Antibody Fv designs against a putative transcriptional regulator

The binder covers a patch of helix and adjoining loops on a putative transcriptional regulator from Alphaproteobacteria. Small polar residues line one part of this surface, and a tyrosine, a lysine, a leucine and a valine make up another.

Target sequence: MTKLNALKKKLLKRPDVRTEYVSLADEFSIAEALIRARAEADMTQEQVAERMQTSQSYVAKLESGRVSPSMKALQRYAAATGARLKISLEHAASQ

Starting Fv: VH: QVQLVQSGAEVKKPGASVKVSCKASGYTFTSYNIHWVRQAPGQGLEWMGYINPSDGKTKYNEKFRGKATMTSDTSASTAYMELSSLRSDDTAVYYCARSKVGDSIMDYWGQGTTVTVSS VL: DIVMTQSPSTLSASVGDRVTITCKASQDLDFLVAWYQQKPGKAPKLLISDISKLASGVPSRFSGSGSGTEFTLTISSLQPDDFATYFCQQSEFYPLTFGQGTKLEIK

Computed backbone of the complex, before any changes:
């Protein structure tokens, strides 16, 4: 077990840390998908912002993994990058 | 000490034009957009647009496209807004304000320029 | 255009009071809401950006919060210097739009 894994395991035993970690996991997954869509379109954050009629700092915040973007924000981003927004829900593993 | 100093009050007749200036000091002029915001007497604030002095690119509120023309002179650290075909409902205080390029947080404002349009 | 609707239009309060001003957006906003203070005959002054980030030099009695379509500016203990008009503003969608203003009168 690596030192990082041991530290992660210790921190996730705290209820306040565990709750915050879980709540951020979805936002990081969304941020990764947004960054990938922009990279596949070969666009800068400024170019995405221009198509979204917003500022570069707004795009940077969406990609930060530290915010919960609205559905409309995701739709605008997908349109700006030529991506299709598809949402699926998966059941948690039974074990 | 960041400052935005605007030109003085103007009184104009309908159909004239006016050019308001906004001279910046105390910061790197080309690192910030200059926004223009108007306030009619007794009314709220209305965003008109901005200019990026580093490349001259503008973003207008479509309501003011064709009415307002925003320019800048980097060597003078000065932004300008020209209003054309003035009407009495263009009577307002016009503010300049800066934001970092890439955002729209207007952290410093000029003192305002009163433009009065009357017969 | 995003309409920002403030309430109340006028608020009378005493020194020491906790006051709250509400701004309702015509659609969801994620992060880019600011609050400005304007005293008579003066330019607006930035108080809060990004919903809750206090601008430099602004007293800690000012705070901002909100999500979705509702955003609030709170003054925890009103001071005489706080007599002013307050504006919310969104910058997520061009054109940038301001609320119509709330005039805070000190009794």
């Amino acid at each position: 077990m690596t030192k990082l894994n041991a530290l992660k395991k210790k921190l996730l035993k705290r209820p306040d840390v565990r709750t915050e970690y879980v709540s951020l996991a979805d936002e990081f997954s969304i941020a990764e998908a947004l960054i990938r869509a922009r990279a596949e379109a070969d666009m800068t954050q400024e170019q995405v912002a221009e198509r979204m009629q917003t500022s570069q700092s707004y795009v940077a915040k969406l990609e930060s993994g530290r915010v919960s973007p609205s559905m409309k924000a995701l739709q605008r981003y997908a349109a700006a990058t030529g991506a299709r927004l598809k949402i699926s829900l998966e059941h948690a593993a039974s074990q | 000490q960041v400052q935005l100093v605007q030109s003085g009050a103007e009184v104009k007749k309908p159909g004239a034009s006016v050019k308001v200036s906004c001279k910046a000091s105390g910061y790197t002029f080309t690192s910030y957009n200059i926004h223009w915001v108007r306030q009619a007497p007794g009314q709220g604030l209305e965003w008109m647009g901005y200019i990026n002095p580093s490349d001259g690119k503008t973003k207008y509120n479509e309501k003011f496209r064709g009415k307002a023309t925003m320019t800048s002179d980097t060597s003078a650290s000065t932004a300008y807004m020209e209003l054309s075909s003035l009407r009495s409902d263009d009577t307002a205080v016009y503010y300049c304000a800066r934001s970092k390029v890439g955002d729209s947080i207007m952290d410093y404002w000029g003192q305002g320029t009163t433009v009065t349009v009357s017969s | 255009d995003i309409v920002m609707t403030q309430s109340p239009s006028t608020l009378s309060a005493s020194v020491g009071d906790r006051v709250t001003i509400t701004c309702k957006a015509s659609q969801d906003l994620d992060f880019l809401v600011a609050w400005y203070q304007q005293k008579p005959g003066k330019a607006p002054k930035l108080l809060i950006s990004d919903i809750s980030k206090l601008a430099s030099g602004v007293p800690s009695r000012f705070s901002g919060s909100g999500s979705g379509t509702e955003f609030t500016l709170t003054i925890s203990s009103l001071q005489p210097d706080d007599f002013a008009t307050y504006f919310c503003q969104q910058s997520e969608f061009y054109p940038l739009t301001f609320g119509q203003g709330t005039k805070l009168e000190i009794k």

Residues are numbered sequentially along each chain, not by an antibody scheme. All structures are predictions, and every verdict on binding comes from scoring their interfaces rather than from measurement.

The starting design, the first reference, binds in the model mostly through its light chain. Light-chain D30 hydrogen-bonds to target Y58 and S70, light-chain F31 and L32 rest against target Y58 and K61, and light-chain D50 forms a salt bridge with that lysine. CDR-L3 runs along target Q53 and T54, while the backbone of heavy-chain G102 bonds to target S57.

With heavy-chain S104D, in CDR-H3, the modelled interface improves. The serine has no consistent partner, whereas the aspartate lies against target S57 and hydrogen-bonds to it. CDR-L3 also adjusts, trading a backbone bond to target T54 for bonds to S55 and S57. A short hydrogen-bond acceptor seems well suited to this polar spot. This design becomes the reference.

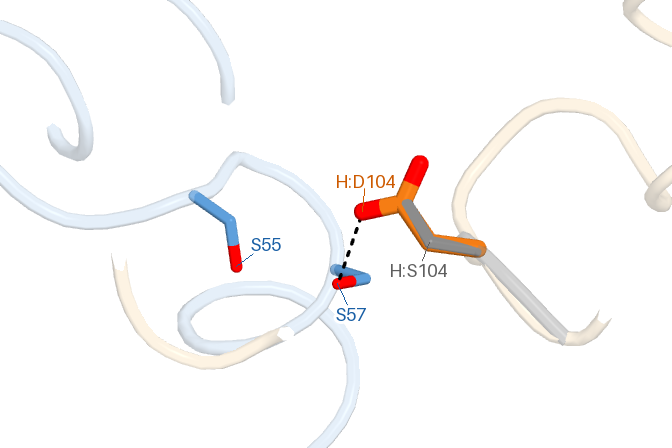
Heavy-chain S104D beside target S55 and S57, with the old side chain gray, the new one orange and target residues blue. Here and below, any dashes link polar atoms that lie close in one sampled model; the text counts only contacts that most of the models share.

Heavy-chain D104Q is inferior by the score. Glutamine touches target S55 but gives up the bond to S57, and light-chain S91 loses its backbone bonds to both serines. The longer, neutral side chain apparently cannot reproduce the aspartate's geometry.

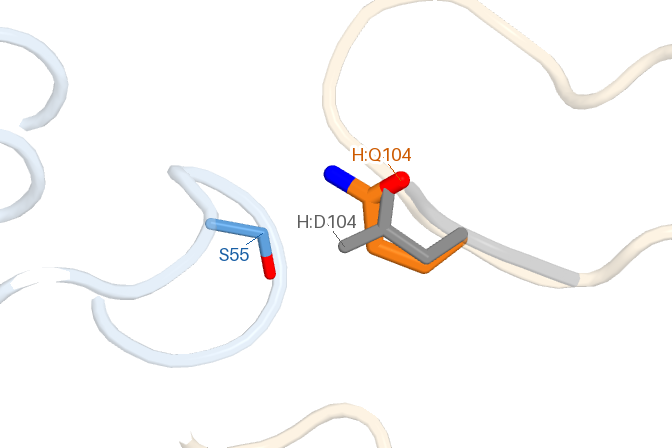
Heavy-chain D104Q with target S55.

Predicted affinity increases with light-chain E92Q, in CDR-L3. Both residues bond to target S55 through the backbone and lean on target Y58, and the only added contact is between light-chain L32 and target K61. Since the shape is nearly unchanged, removing a negative charge beside the tyrosine ring is a plausible cause. The change joins heavy-chain S104D in the reference.

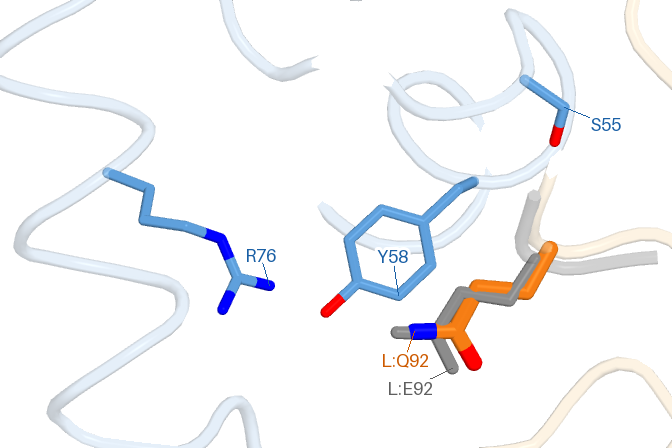
Light-chain E92Q with target S55, Y58 and R76.

Light-chain Q92S makes the modelled interface deteriorate. Serine still reaches target Y58, but its backbone bonds to target T54 instead of S55. The binder shifts, and despite new bonds elsewhere, heavy-chain D104 loses its bond to target S57. Glutamine's length may help keep the loop in register.

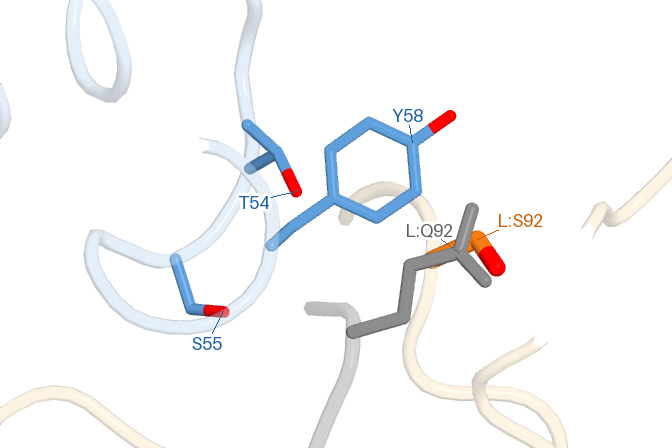
Light-chain Q92S with target T54, S55 and Y58.

Light-chain Y94N, also in CDR-L3, leaves predicted affinity about level. Asparagine touches target S55 as tyrosine does, which suggests that this contact needs no aromatic ring. The reference keeps the tyrosine.

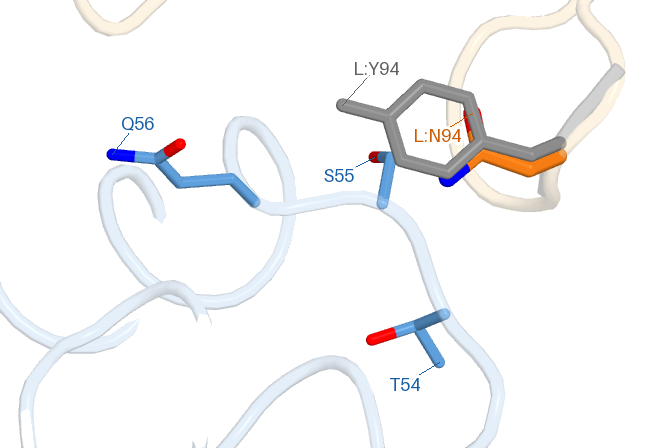
Light-chain Y94N with target T54, S55 and Q56.

In CDR-L1, light-chain D30N is far inferior by the score. Asparagine retains both the hydrogen bond and the packing with target Y58, so the contacts do not explain the drop. The charge may matter, perhaps because a carboxylate accepts a stronger hydrogen bond than an amide.

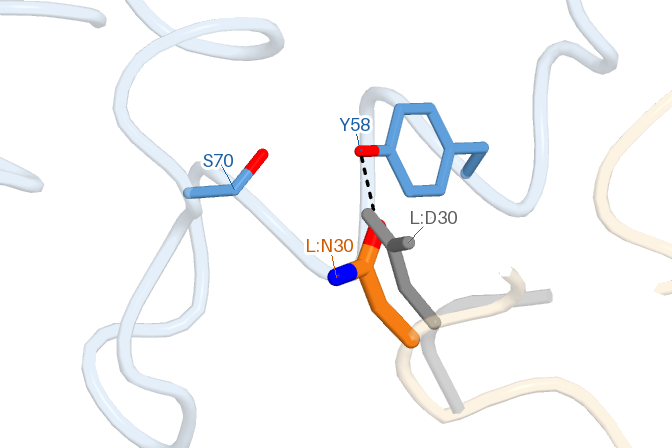
Light-chain D30N with target Y58 and S70.

Predicted affinity decreases with light-chain L32I, in the same loop. Leucine spans target S57, Y58 and K61, while isoleucine meets only the last two. Branching closer to the backbone probably fits this space less well, even though size and hydrophobicity are preserved.

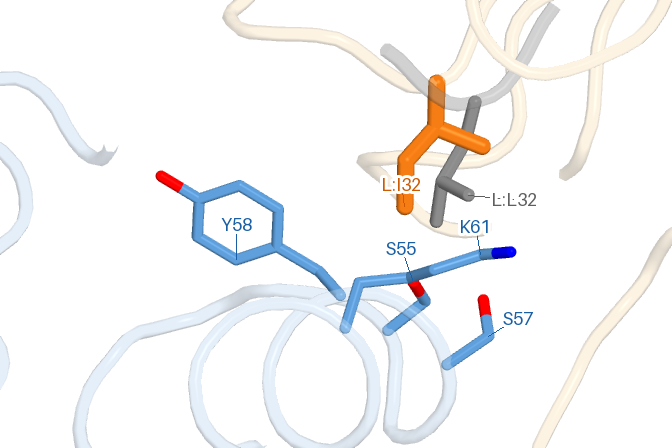
Light-chain L32I with target S55, S57, Y58 and K61.

With light-chain D30A, the modelled interface deteriorates sharply. Alanine loses the hydrogen bond to target Y58 and only grazes that residue, and light-chain L32 parts from target K61. Together with the asparagine result, this points to the carboxylate as the useful feature.

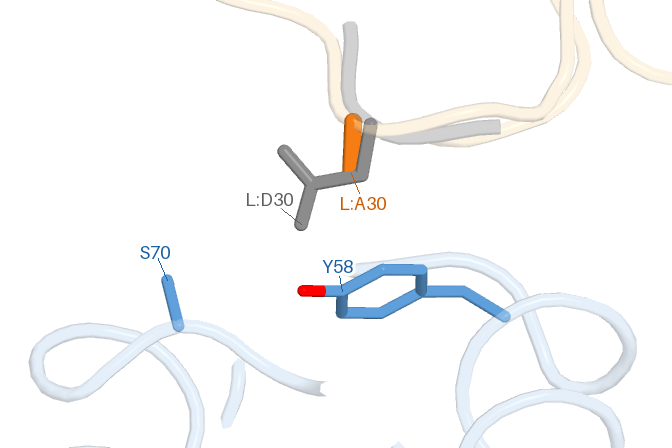
Light-chain D30A with target Y58 and S70.

Light-chain Q92F brings a large decrease in predicted affinity. Phenylalanine keeps the contacts with target S55 and Y58 and adds T54, and heavy-chain D103 gains a salt bridge to target K61. However, light-chain F31 loses target L62, and light-chain L32 loses target S57. The bulky ring may unseat CDR-L1, at a cost the new contacts do not repay.

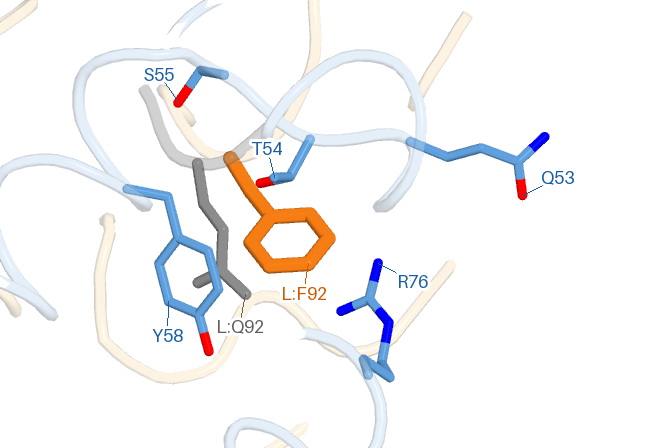
Light-chain Q92F with target Q53, T54, S55, Y58 and R76.

The design carrying light-chain L32D is far inferior by the score. Aspartate forms a salt bridge with target K61 but abandons the leucine's contacts with target S57 and Y58. That lysine already has a partner in light-chain D50, so a second acid probably offers less than a well-fitted nonpolar side chain.

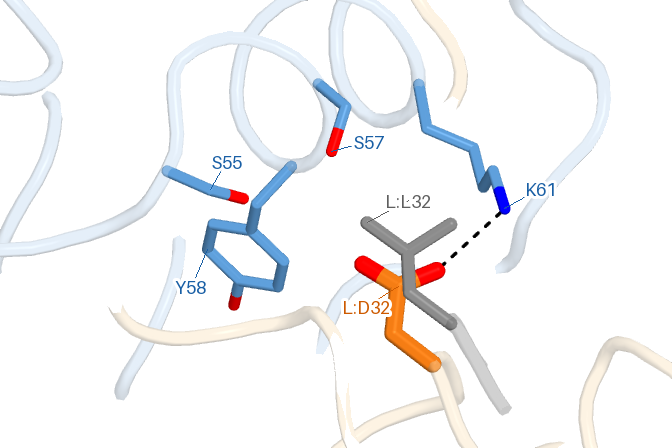
Light-chain L32D with target S55, S57, Y58 and K61.

Light-chain F31Y, in CDR-L1, decreases predicted affinity. Phenylalanine nestles among target Y58, K61, L62 and V67. Tyrosine gains a hydrogen bond to the backbone of target S68 but loses L62, suggesting that accommodating the hydroxyl draws the ring out of its hydrophobic seat.

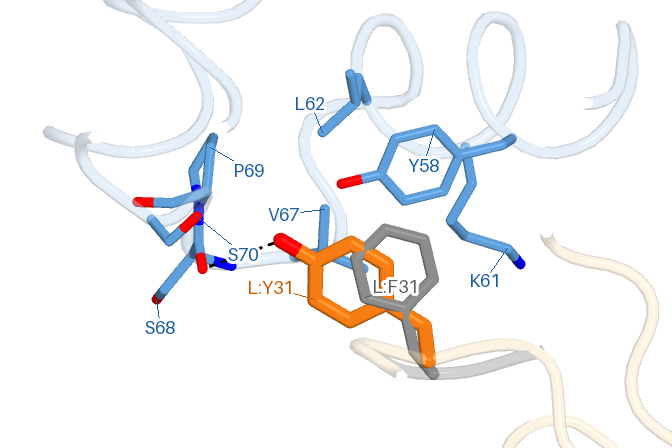
Light-chain F31Y with target Y58, K61, L62, V67 and S68.

The modelled interface deteriorates with light-chain F31I. Isoleucine retains target K61 and V67 but reaches neither Y58 nor L62. Hydrophobicity alone seems insufficient without the reach and flat face of a phenyl ring.

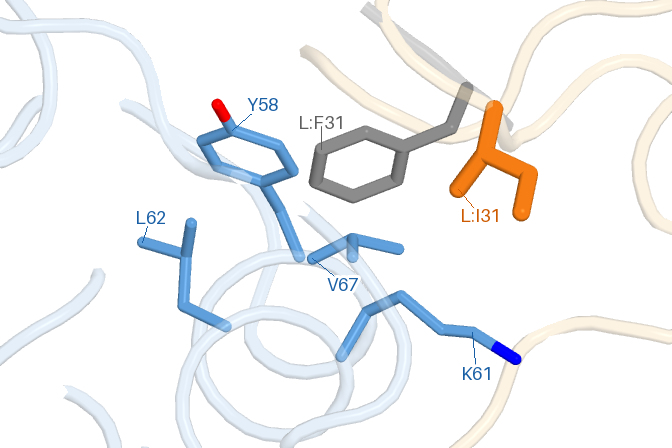
Light-chain F31I with target Y58, K61, L62 and V67.

With light-chain S91F, in CDR-L3, predicted affinity decreases steeply. The backbone bond to target S55 survives and the ring adds contact with target S57, so no lost interaction accounts for the result. Crowding at a position sized for serine is one possibility.

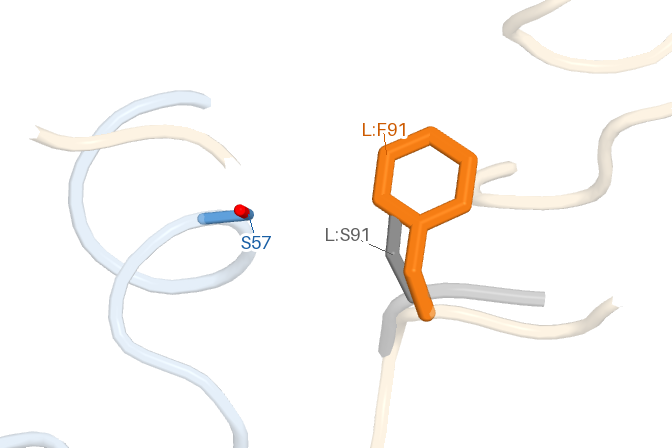
Light-chain S91F with target S57.

Light-chain F93Y is roughly equal to the reference by the score. Either ring on this CDR-L3 position rests against target T54, and the added hydroxyl finds no new partner. Phenylalanine stays.

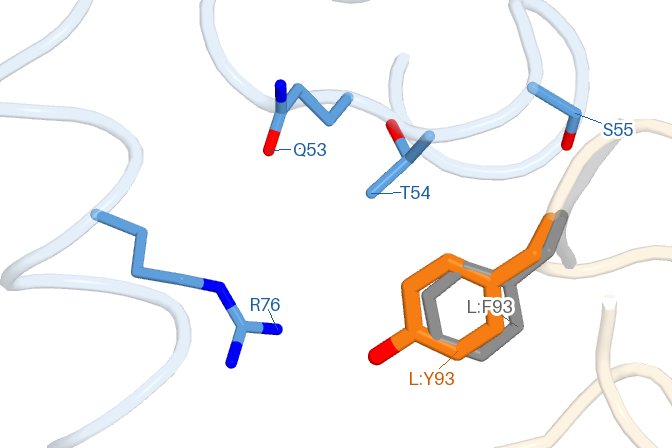
Light-chain F93Y with target Q53, T54, S55 and R76.

Heavy-chain D104L is inferior by the score. Leucine touches target S55, but its side chain cannot hydrogen-bond to S57. The binder moves, and light-chain F31 and L32 between them lose contacts with target S57, K61 and L62. The aspartate's bond may therefore help position the light chain as well.

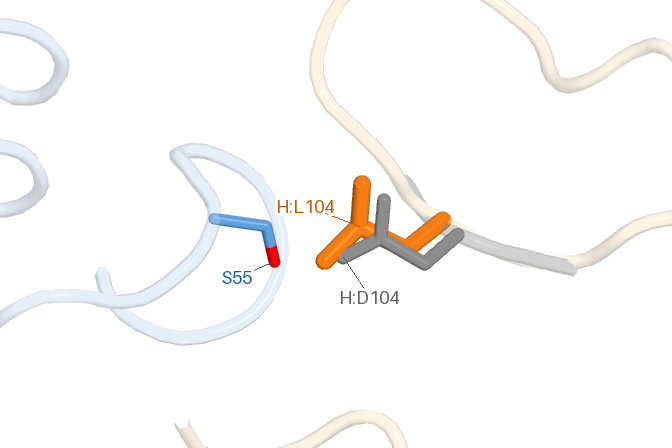
Heavy-chain D104L with target S55.

Heavy-chain I105A, in CDR-H3, improves the modelled interface. Neither residue has a lasting contact with the target, so the contacts leave the gain unexplained. A smaller side chain might let the loop settle more easily around the neighbouring aspartate. This design becomes the reference.

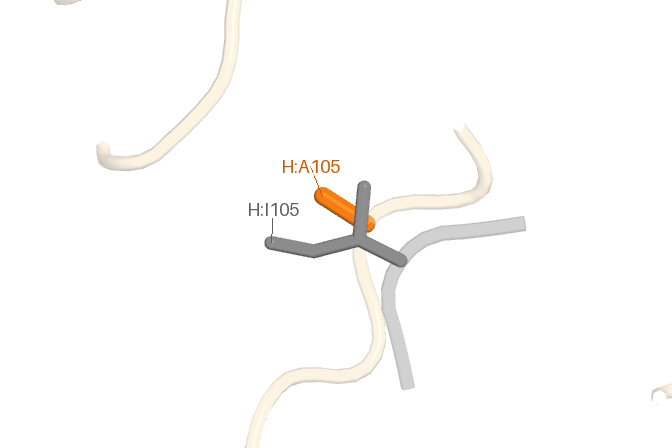
Heavy-chain I105A, with no target residue near enough to draw.

Made alongside that alanine, heavy-chain D104L greatly decreases predicted affinity. Leucine now lies against target S57, again without the aspartate's hydrogen bond. The backbone of heavy-chain G102 picks up a bond to that serine, while light-chain Y94 loses one to the backbone of target Q56. In both backgrounds, nonpolar contact appears a poor substitute for the carboxylate.

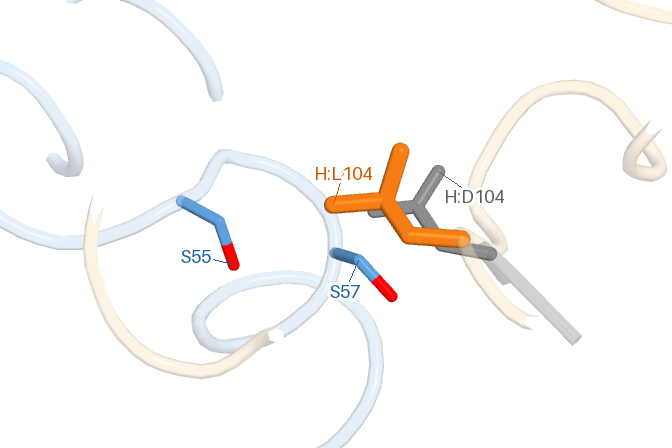
Heavy-chain D104L with target S55 and S57.

The best design overall combines heavy-chain S104D/I105A with light-chain E92Q. It is far superior to the start by the score, although its interface is predicted with only moderate confidence.

Final Fv: VH: QVQLVQSGAEVKKPGASVKVSCKASGYTFTSYNIHWVRQAPGQGLEWMGYINPSDGKTKYNEKFRGKATMTSDTSASTAYMELSSLRSDDTAVYYCARSKVGDDAMDYWGQGTTVTVSS VL: DIVMTQSPSTLSASVGDRVTITCKASQDLDFLVAWYQQKPGKAPKLLISDISKLASGVPSRFSGSGSGTEFTLTISSLQPDDFATYFCQQSQFYPLTFGQGTKLEIK

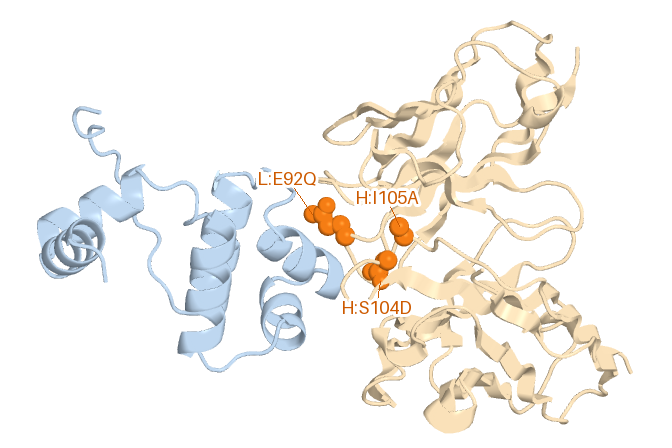
The final complex, with the target pale blue, the binder pale orange and side chains that differ from the start as orange spheres.

The predictions favor a binder that surrounds target Y58 with CDR-L1 and hydrogen-bonds to target S55 and S57 with the two CDR3 loops. On the light chain, that means aspartate at 30 to bond to the tyrosine, phenylalanine at 31 to reach target L62 and V67, and leucine at 32 to span target S57, Y58 and K61. Light-chain 91 and 92 hold target S55 through their backbones and fare best with a small serine and a neutral glutamine, respectively. On the heavy chain, the preference is for aspartate at 104, facing target S57, with alanine beside it. Salt bridges from light-chain D50 to target K61 and from heavy-chain K57 to target E46 appear in the final model, but their value is untested.

Light-chain 93 and 94 each tolerate the one change tried. The predictions argue against removing the carboxylate at light-chain 30 or heavy-chain 104, putting bulky rings at light-chain 91 or 92, and trading the close nonpolar fit of light-chain 31 and 32 for an extra hydrogen bond or salt bridge.